Student: Which surface does this minibinder cover on its target, a GreA/GreB family elongation factor from Pseudomonas typographi?

Target: MNKPLLIAQIIATLEQDHQVALRSVQTAREAATHEQSKAENKYDTRGLEASYLAHGQARRLEEISQALARYRTWTPAEHDPALGIRVGDLLRLAGPGGQPQWLFLGLDAAGLTLVAEFGPCTVITTQSPLGQALRGQGEGDNVSLALAGGVRAYSILEVY

Starting binder: MTLSERLIEFLEKEVLSNKYFDLAKNRYEYSVEVLEKVIKENGLSSEAGEEFKERIKKHLENMV

This is the structural model for those sequences.
């Protein structure tokens, strides 16, 4: 498995997201500094909404920048079956419908979609229920998540 | 549309616009703080806010 190529794709995607976020921050600053609101009433939330949006765009830019910095300096260790699944491992799972999926347990940007030679792959992290449940497990193990929508069961097919 | 309904619609849209889990989760947590402050300051019903929290928690559970 070529993890350097996966990480390169993560970085390239985050670099694109960084450019979008930078433009969004500029747009949000312009909107927040624009005076003139024509309609005012006791339920007028436009000032709150503009401030919330500007703050959120700035926060998003910072978080993407931090994720980039982490990935750019990262060389994951090889999978060690004695330690079980940990950050840097590439996983193949069978989910509730039995459909196999590829997951990369990364540093950040859970939900980011990659294209690899074996097919599509999704980044996960230890911050979500699935990532938390997978830590320390191994090939052939089963994990179950108790979620609001019910129990989801997964089988760990392969770990790299 | 009421004040809380309009604000919730705006906040929900902003949370759902985040494609990465940690971004969406952080945005959600701040949105709850903002929403609860507005509800308390204006003496509004908290029912729509509880429905908002339930919808977003389900969304986050389904991301990854």
């Amino acid at each position: 498995m070529n993890k350097p190529l996966l990480i390169a794709q993560i970085i390239a995607t985050l670099e694109q997201d960084h450019q979008v976020a930078l433009r969004s921050v500029q747009t949000a600053r312009e909107a927040a500094t624009h005076e003139q609101s024509k309609a005012e009433n006791k339920y007028d939330t436009r000032g709150l909404e503009a401030s919330y949006l500007a703050h959120g765009q700035a926060r998003r830019l910072e978080e993407i920048s931090q994720a980039l910095a982490r990935y750019r300096t990262w060389t994951p260790a090889e999978h060690d079956p004695a330690l079980g699944i940990r950050v840097g491992d590439l996983l193949r799972l069978a989910g509730p419908g039995g459909q196999p999926q590829w997951l990369f347990l990364g540093l950040d940007a859970a939900g980011l979609t990659l294209v690899a030679e074996f097919g599509p792959c999704t980044v996960i992290t230890t911050q979500s229920p699935l990532g938390q449940a997978l830590r320390g497990q191994g090939e052939g193990d089963n994990v179950s998540l108790a979620l609001a929508g019910g129990v989801r069961a997964y089988s760990i097919l392969e770990v790299y | 549309m009421t004040l809380s309904e309009r604000l919730i619609e705006f906040l929900e849209k902003e949370v759902l616009s985040n494609k990465y889990f940690d971004l969406a989760k952080n945005r959600y947590e701040y949105s709850v703080e903002v929403l609860e402050k507005v509800i308390k300051e204006n003496g509004l019903s908290s029912e729509a806010g509880e429905e908002f929290k339930e919808r977003i928690k389900k969304h986050l559970e389904n991301m990854v």

Tutor: It covers a helical face running through target Y52, R60 and E63, along with nearby loops around A110 and Q127. All structures and binding outcomes here are computed, and none has been measured. Each candidate is compared with the parent sequence, the best design so far.

Student: After the binder mutation E14A, does predicted binding go down?

Tutor: No, it stays about level. In the first helix, E14 lies against target Y52 and L53. Alanine reaches only Y52, so the L53 contact seems dispensable. The parent sequence stays.

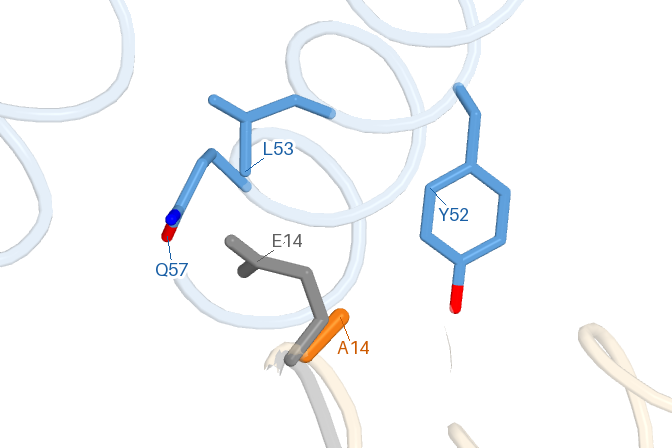
E14A near target Y52, L53 and Q57, with the old side chain gray, the new one orange and target residues blue. Each close-up shows one of several predicted models, with close polar atoms joined by dashes; a bond that most other predictions lack is treated as absent in the text.

Student: Could N18E boost binding?

Tutor: Yes, it is predicted to. This loop asparagine only grazes target R60, whereas glutamate rests against it and forms a salt bridge, a plausible source of the gain. Binder D22 also picks up hydrogen bonds to the backbone of target A109 and A110. N18E joins the parent sequence.

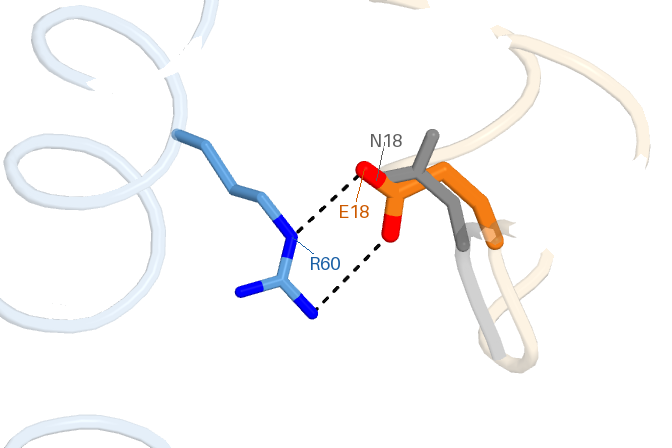
N18E beside target R60.

Student: Would S31Q count as affinity-maturing?

Tutor: No, it sharply erodes predicted affinity. S31, in the second helix, hydrogen-bonds to target Y52. Glutamine finds no lasting partner, and binder E14 and R27 lose their packing on that ring. The longer side chain may not fit, so serine stays.

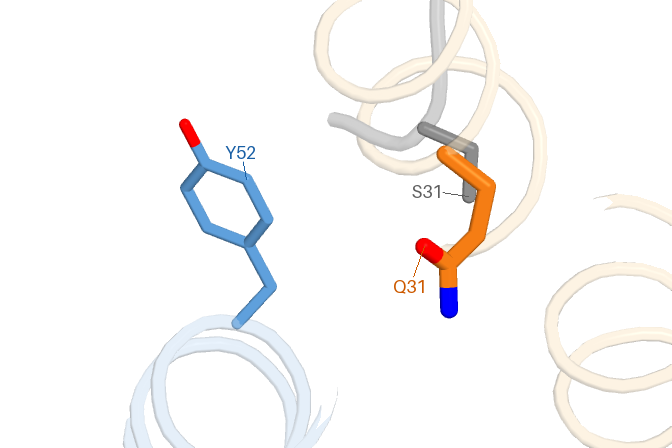
S31Q beside target Y52.

Student: Does K19A improve affinity?

Tutor: No, computed affinity is steady, and it is not adopted. The loop lysine's salt bridge with target D17 gives way to a faint touch on A110 and G111. That charge pair apparently matters little, as is common where water competes.

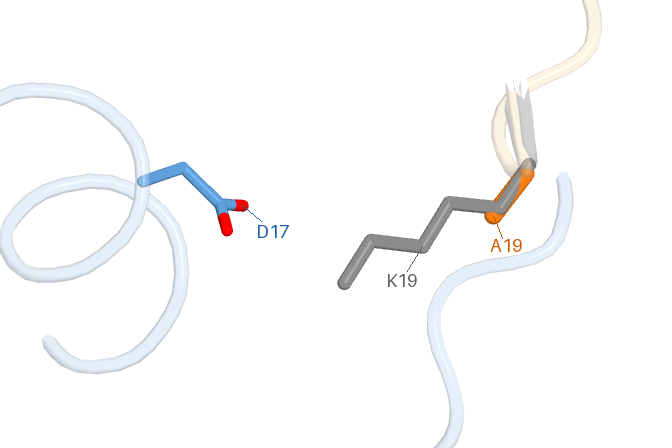
K19A beside target D17.

Student: Could S31P weaken the interaction?

Tutor: Yes, the prediction is far worse, with no reliable placement of the binder. Proline lacks the hydroxyl that bonds to target Y52 and tends to disrupt helices; either could contribute. It is dropped.

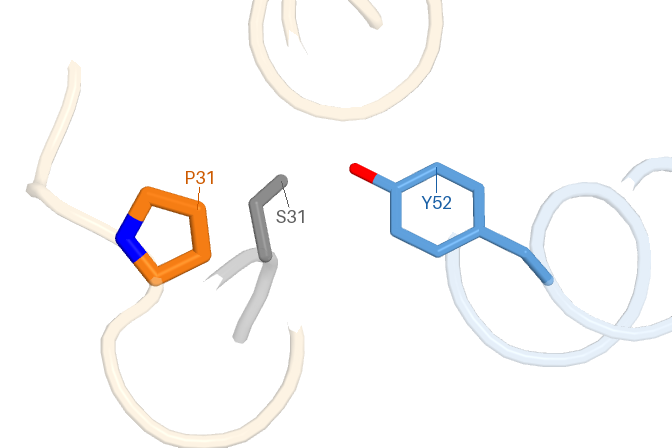
S31P laid onto the parent's pose, beside target Y52.

Student: Does binding fall with F21N?

Tutor: No, it is predicted to hold about level. F21, at the start of the second helix, packs against target Q127 and S128 and makes a backbone-to-backbone hydrogen bond with A110. Asparagine keeps that bond and leans on A110 instead, though binder D22 loses its bonds to that loop. The parent sequence retains phenylalanine.

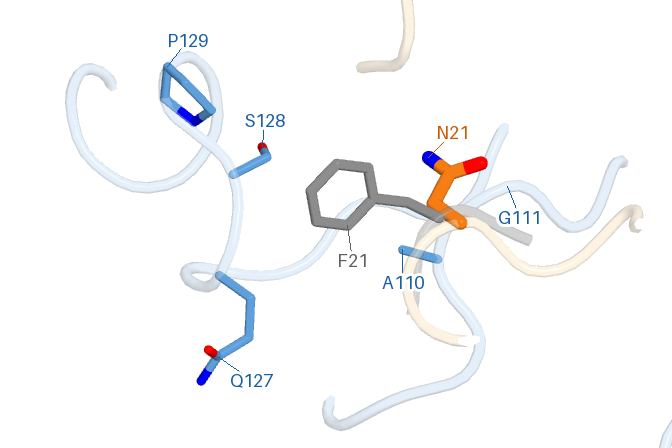
F21N among target A110, G111, Q127, S128 and P129.

Student: Could F21V/R27Y boost binding?

Tutor: No, the pair is expected to reduce it greatly, and no convincing complex emerges. It replaces both the ring against target Q127 and S128 and a second-helix arginine that lies on target Y52. The blame cannot be divided, and neither mutation is kept.

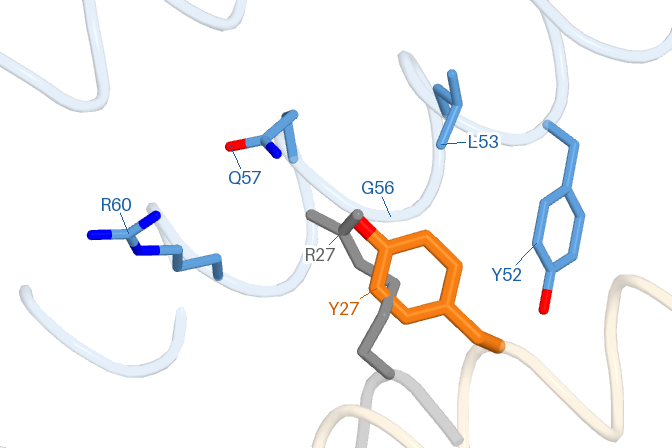
R27Y near target Y52, L53, G56, Q57 and R60.

Student: Would F21A mature affinity?

Tutor: No, predicted affinity falls steeply, and the binder's position becomes uncertain. Alanine could in principle make the same backbone bond to target A110, so the side chain seems to matter too. Perhaps a methyl group offers less support than phenylalanine or asparagine. F21 stays.

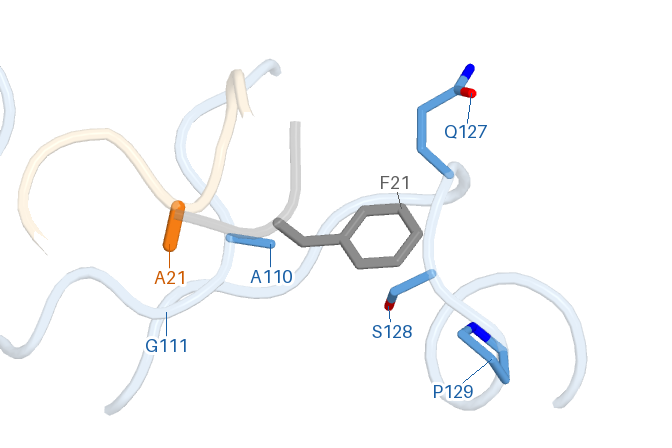
F21A laid onto the parent's pose, among target A110, G111, Q127, S128 and P129.

Student: Does Y30D improve affinity?

Tutor: No, modelled affinity is about the same. This second-helix tyrosine spreads over target Y52, H55 and R59. Aspartate keeps the Y52 contact and forms a salt bridge with R59, which may offset the lost packing. The parent sequence is unchanged.

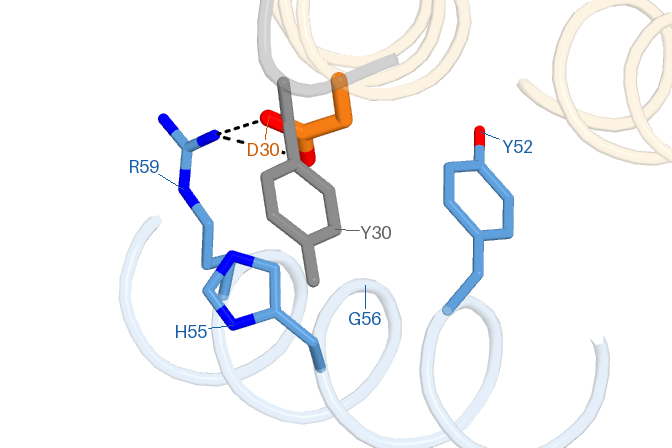
Y30D near target Y52, H55, G56 and R59.

Student: Could L11I/N26S weaken the interaction?

Tutor: Unlikely; the prediction is that it strengthens it. In the first helix, isoleucine sits on target Y52 as leucine does. In the second, serine keeps asparagine's hydrogen bond to target E63 with less bulk, and binder R27 regains contact with target G56. These small shifts don't reveal which mutation helps, and both are carried forward.

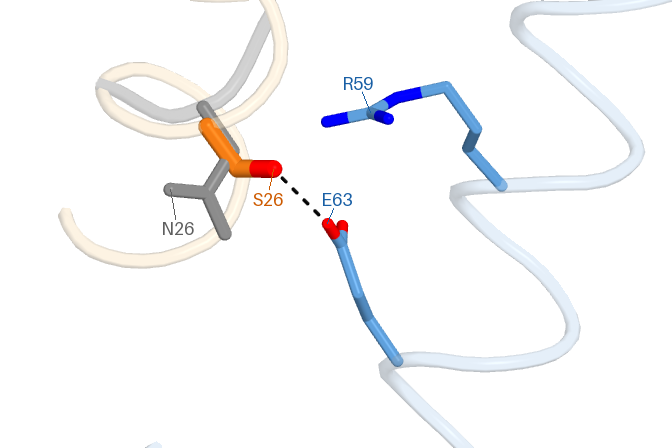
N26S near target R59 and E63.

Student: After F21S, does binding go down?

Tutor: Yes, predicted binding drops. Serine preserves the backbone bond to target A110 but loses the packing on Q127 and S128, without asparagine's substitute contact. Binder V64 also loses its backbone hydrogen bond to target S128. Like alanine, serine may be too small, and it is set aside.

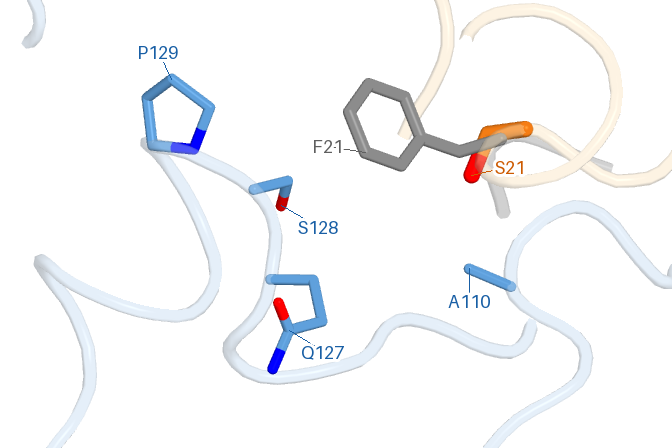
F21S among target A110, Q127, S128 and P129.

Student: Could S31A/E61W boost binding?

Tutor: No, it is expected to reduce binding. Alanine touches target Y52 but cannot hydrogen-bond to it. In the third helix, E61 only brushes target P129, L147 and A148, while tryptophan packs on P129 and bonds to the backbone of A146. Meanwhile binder V64 loses contacts with target T122 and S128. Either mutation could be responsible, and both are dropped.

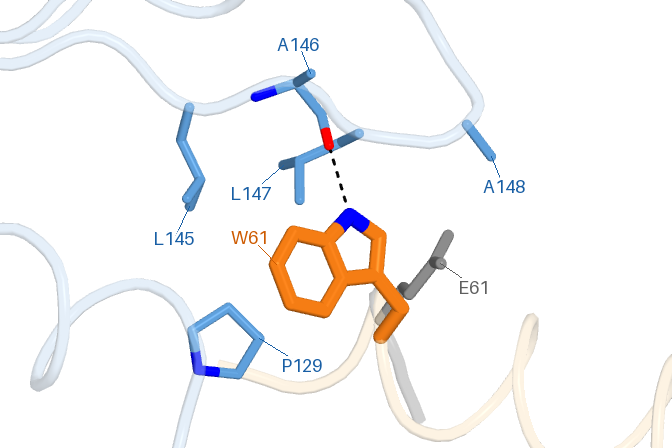
E61W near target P129 and L145 through A148.

Student: Would S4A be an affinity-maturing mutation?

Tutor: Yes, predicted affinity rises. Neither residue at this first-helix position makes sustained contact with the target, so local contacts don't explain it. Alanine favors helices and might steady the binder. Elsewhere, binder R27 gains a hydrogen bond to target Y52, and binder E61 settles against target L147. S4A enters the parent sequence.

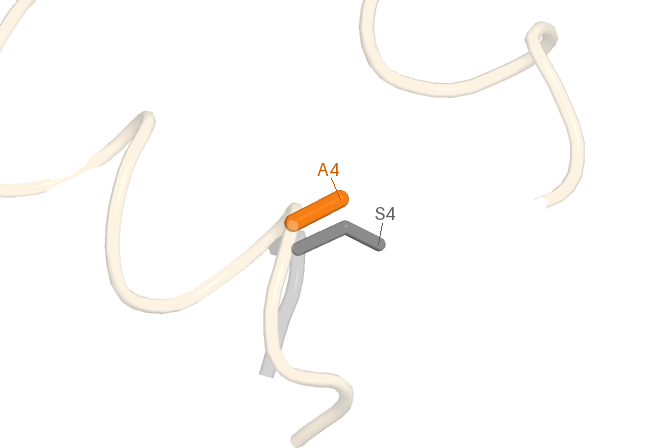
S4A, with no target residue close enough to be drawn.

Student: Does Y30H improve affinity?

Tutor: No, computed affinity drops. Histidine still meets target Y52, H55 and R59 but misses G56, which tyrosine now covers, and binder R27 loses its hydrogen bond to Y52. It may give up coverage without the compensating salt bridge that aspartate offers. Tyrosine stays.

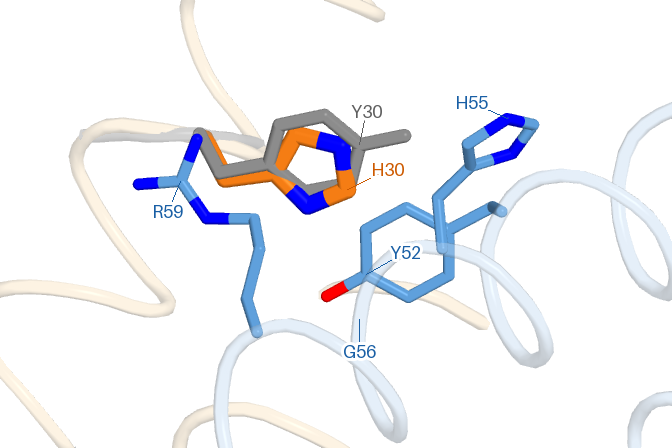
Y30H near target Y52, H55, G56 and R59.

Student: Could F21R weaken the interaction?

Tutor: Yes, the prediction is much worse, with no dependable binding arrangement. Size alone seems insufficient: a long, charged side chain may sit poorly where the ring meets target Q127 and S128. It is not kept.

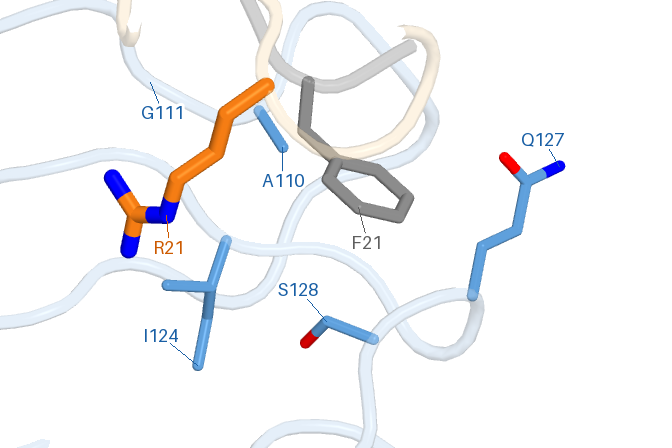
F21R among target A110, G111, I124, Q127 and S128.

Student: Does binding go down with R27L/E61Y?

Tutor: Yes, predicted binding falls heavily, and the binder finds no trustworthy position. Leucine cannot reproduce R27's hydrogen bond to target Y52, and tyrosine replaces a glutamate that touches target L147 and bonds to the backbone of A148. Their effects cannot be separated, and the parent sequence stands.

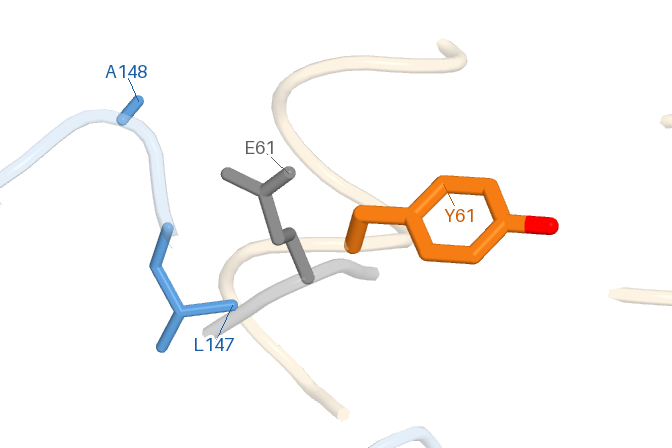
E61Y laid onto the parent's pose, beside target L147 and A148.

Student: Which design comes out best overall?

Tutor: The one carrying S4A/L11I/N18E/N26S. It is predicted to bind far better than the starting binder, with a confidently modelled interface.

Final binder: MTLAERLIEFIEKEVLSEKYFDLAKSRYEYSVEVLEKVIKENGLSSEAGEEFKERIKKHLENMV

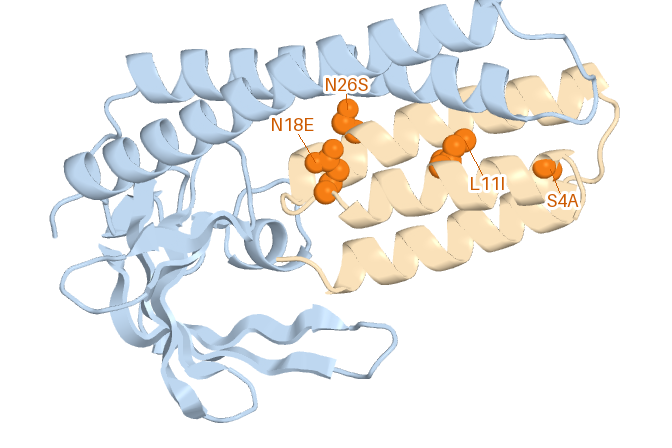
The final complex, with the target pale blue, the binder pale orange and side chains that differ from the start as orange spheres.

Student: So what does this target want from a binder?

Tutor: The predictions favor surrounding target Y52 with nonpolar packing from binder F10, I11, Y30 and V34, plus hydrogen bonds from R27 and the small S31. They favor glutamate at binder position 18 facing target R60, and the I11/S26 pair, with serine bonding to target E63. At the target's loops, they favor phenylalanine at binder position 21, its backbone bonded to A110, though asparagine is tolerated. Away from the interface, they prefer alanine at position 4.

Binder positions 14 and 19 each accept alanine, and position 30 accepts aspartate. The predictions argue against glutamine or proline at 31, histidine at 30, and alanine, serine or arginine at 21. Replacing R27 or putting an aromatic residue at 61 also looks risky, but that evidence comes only from paired mutations.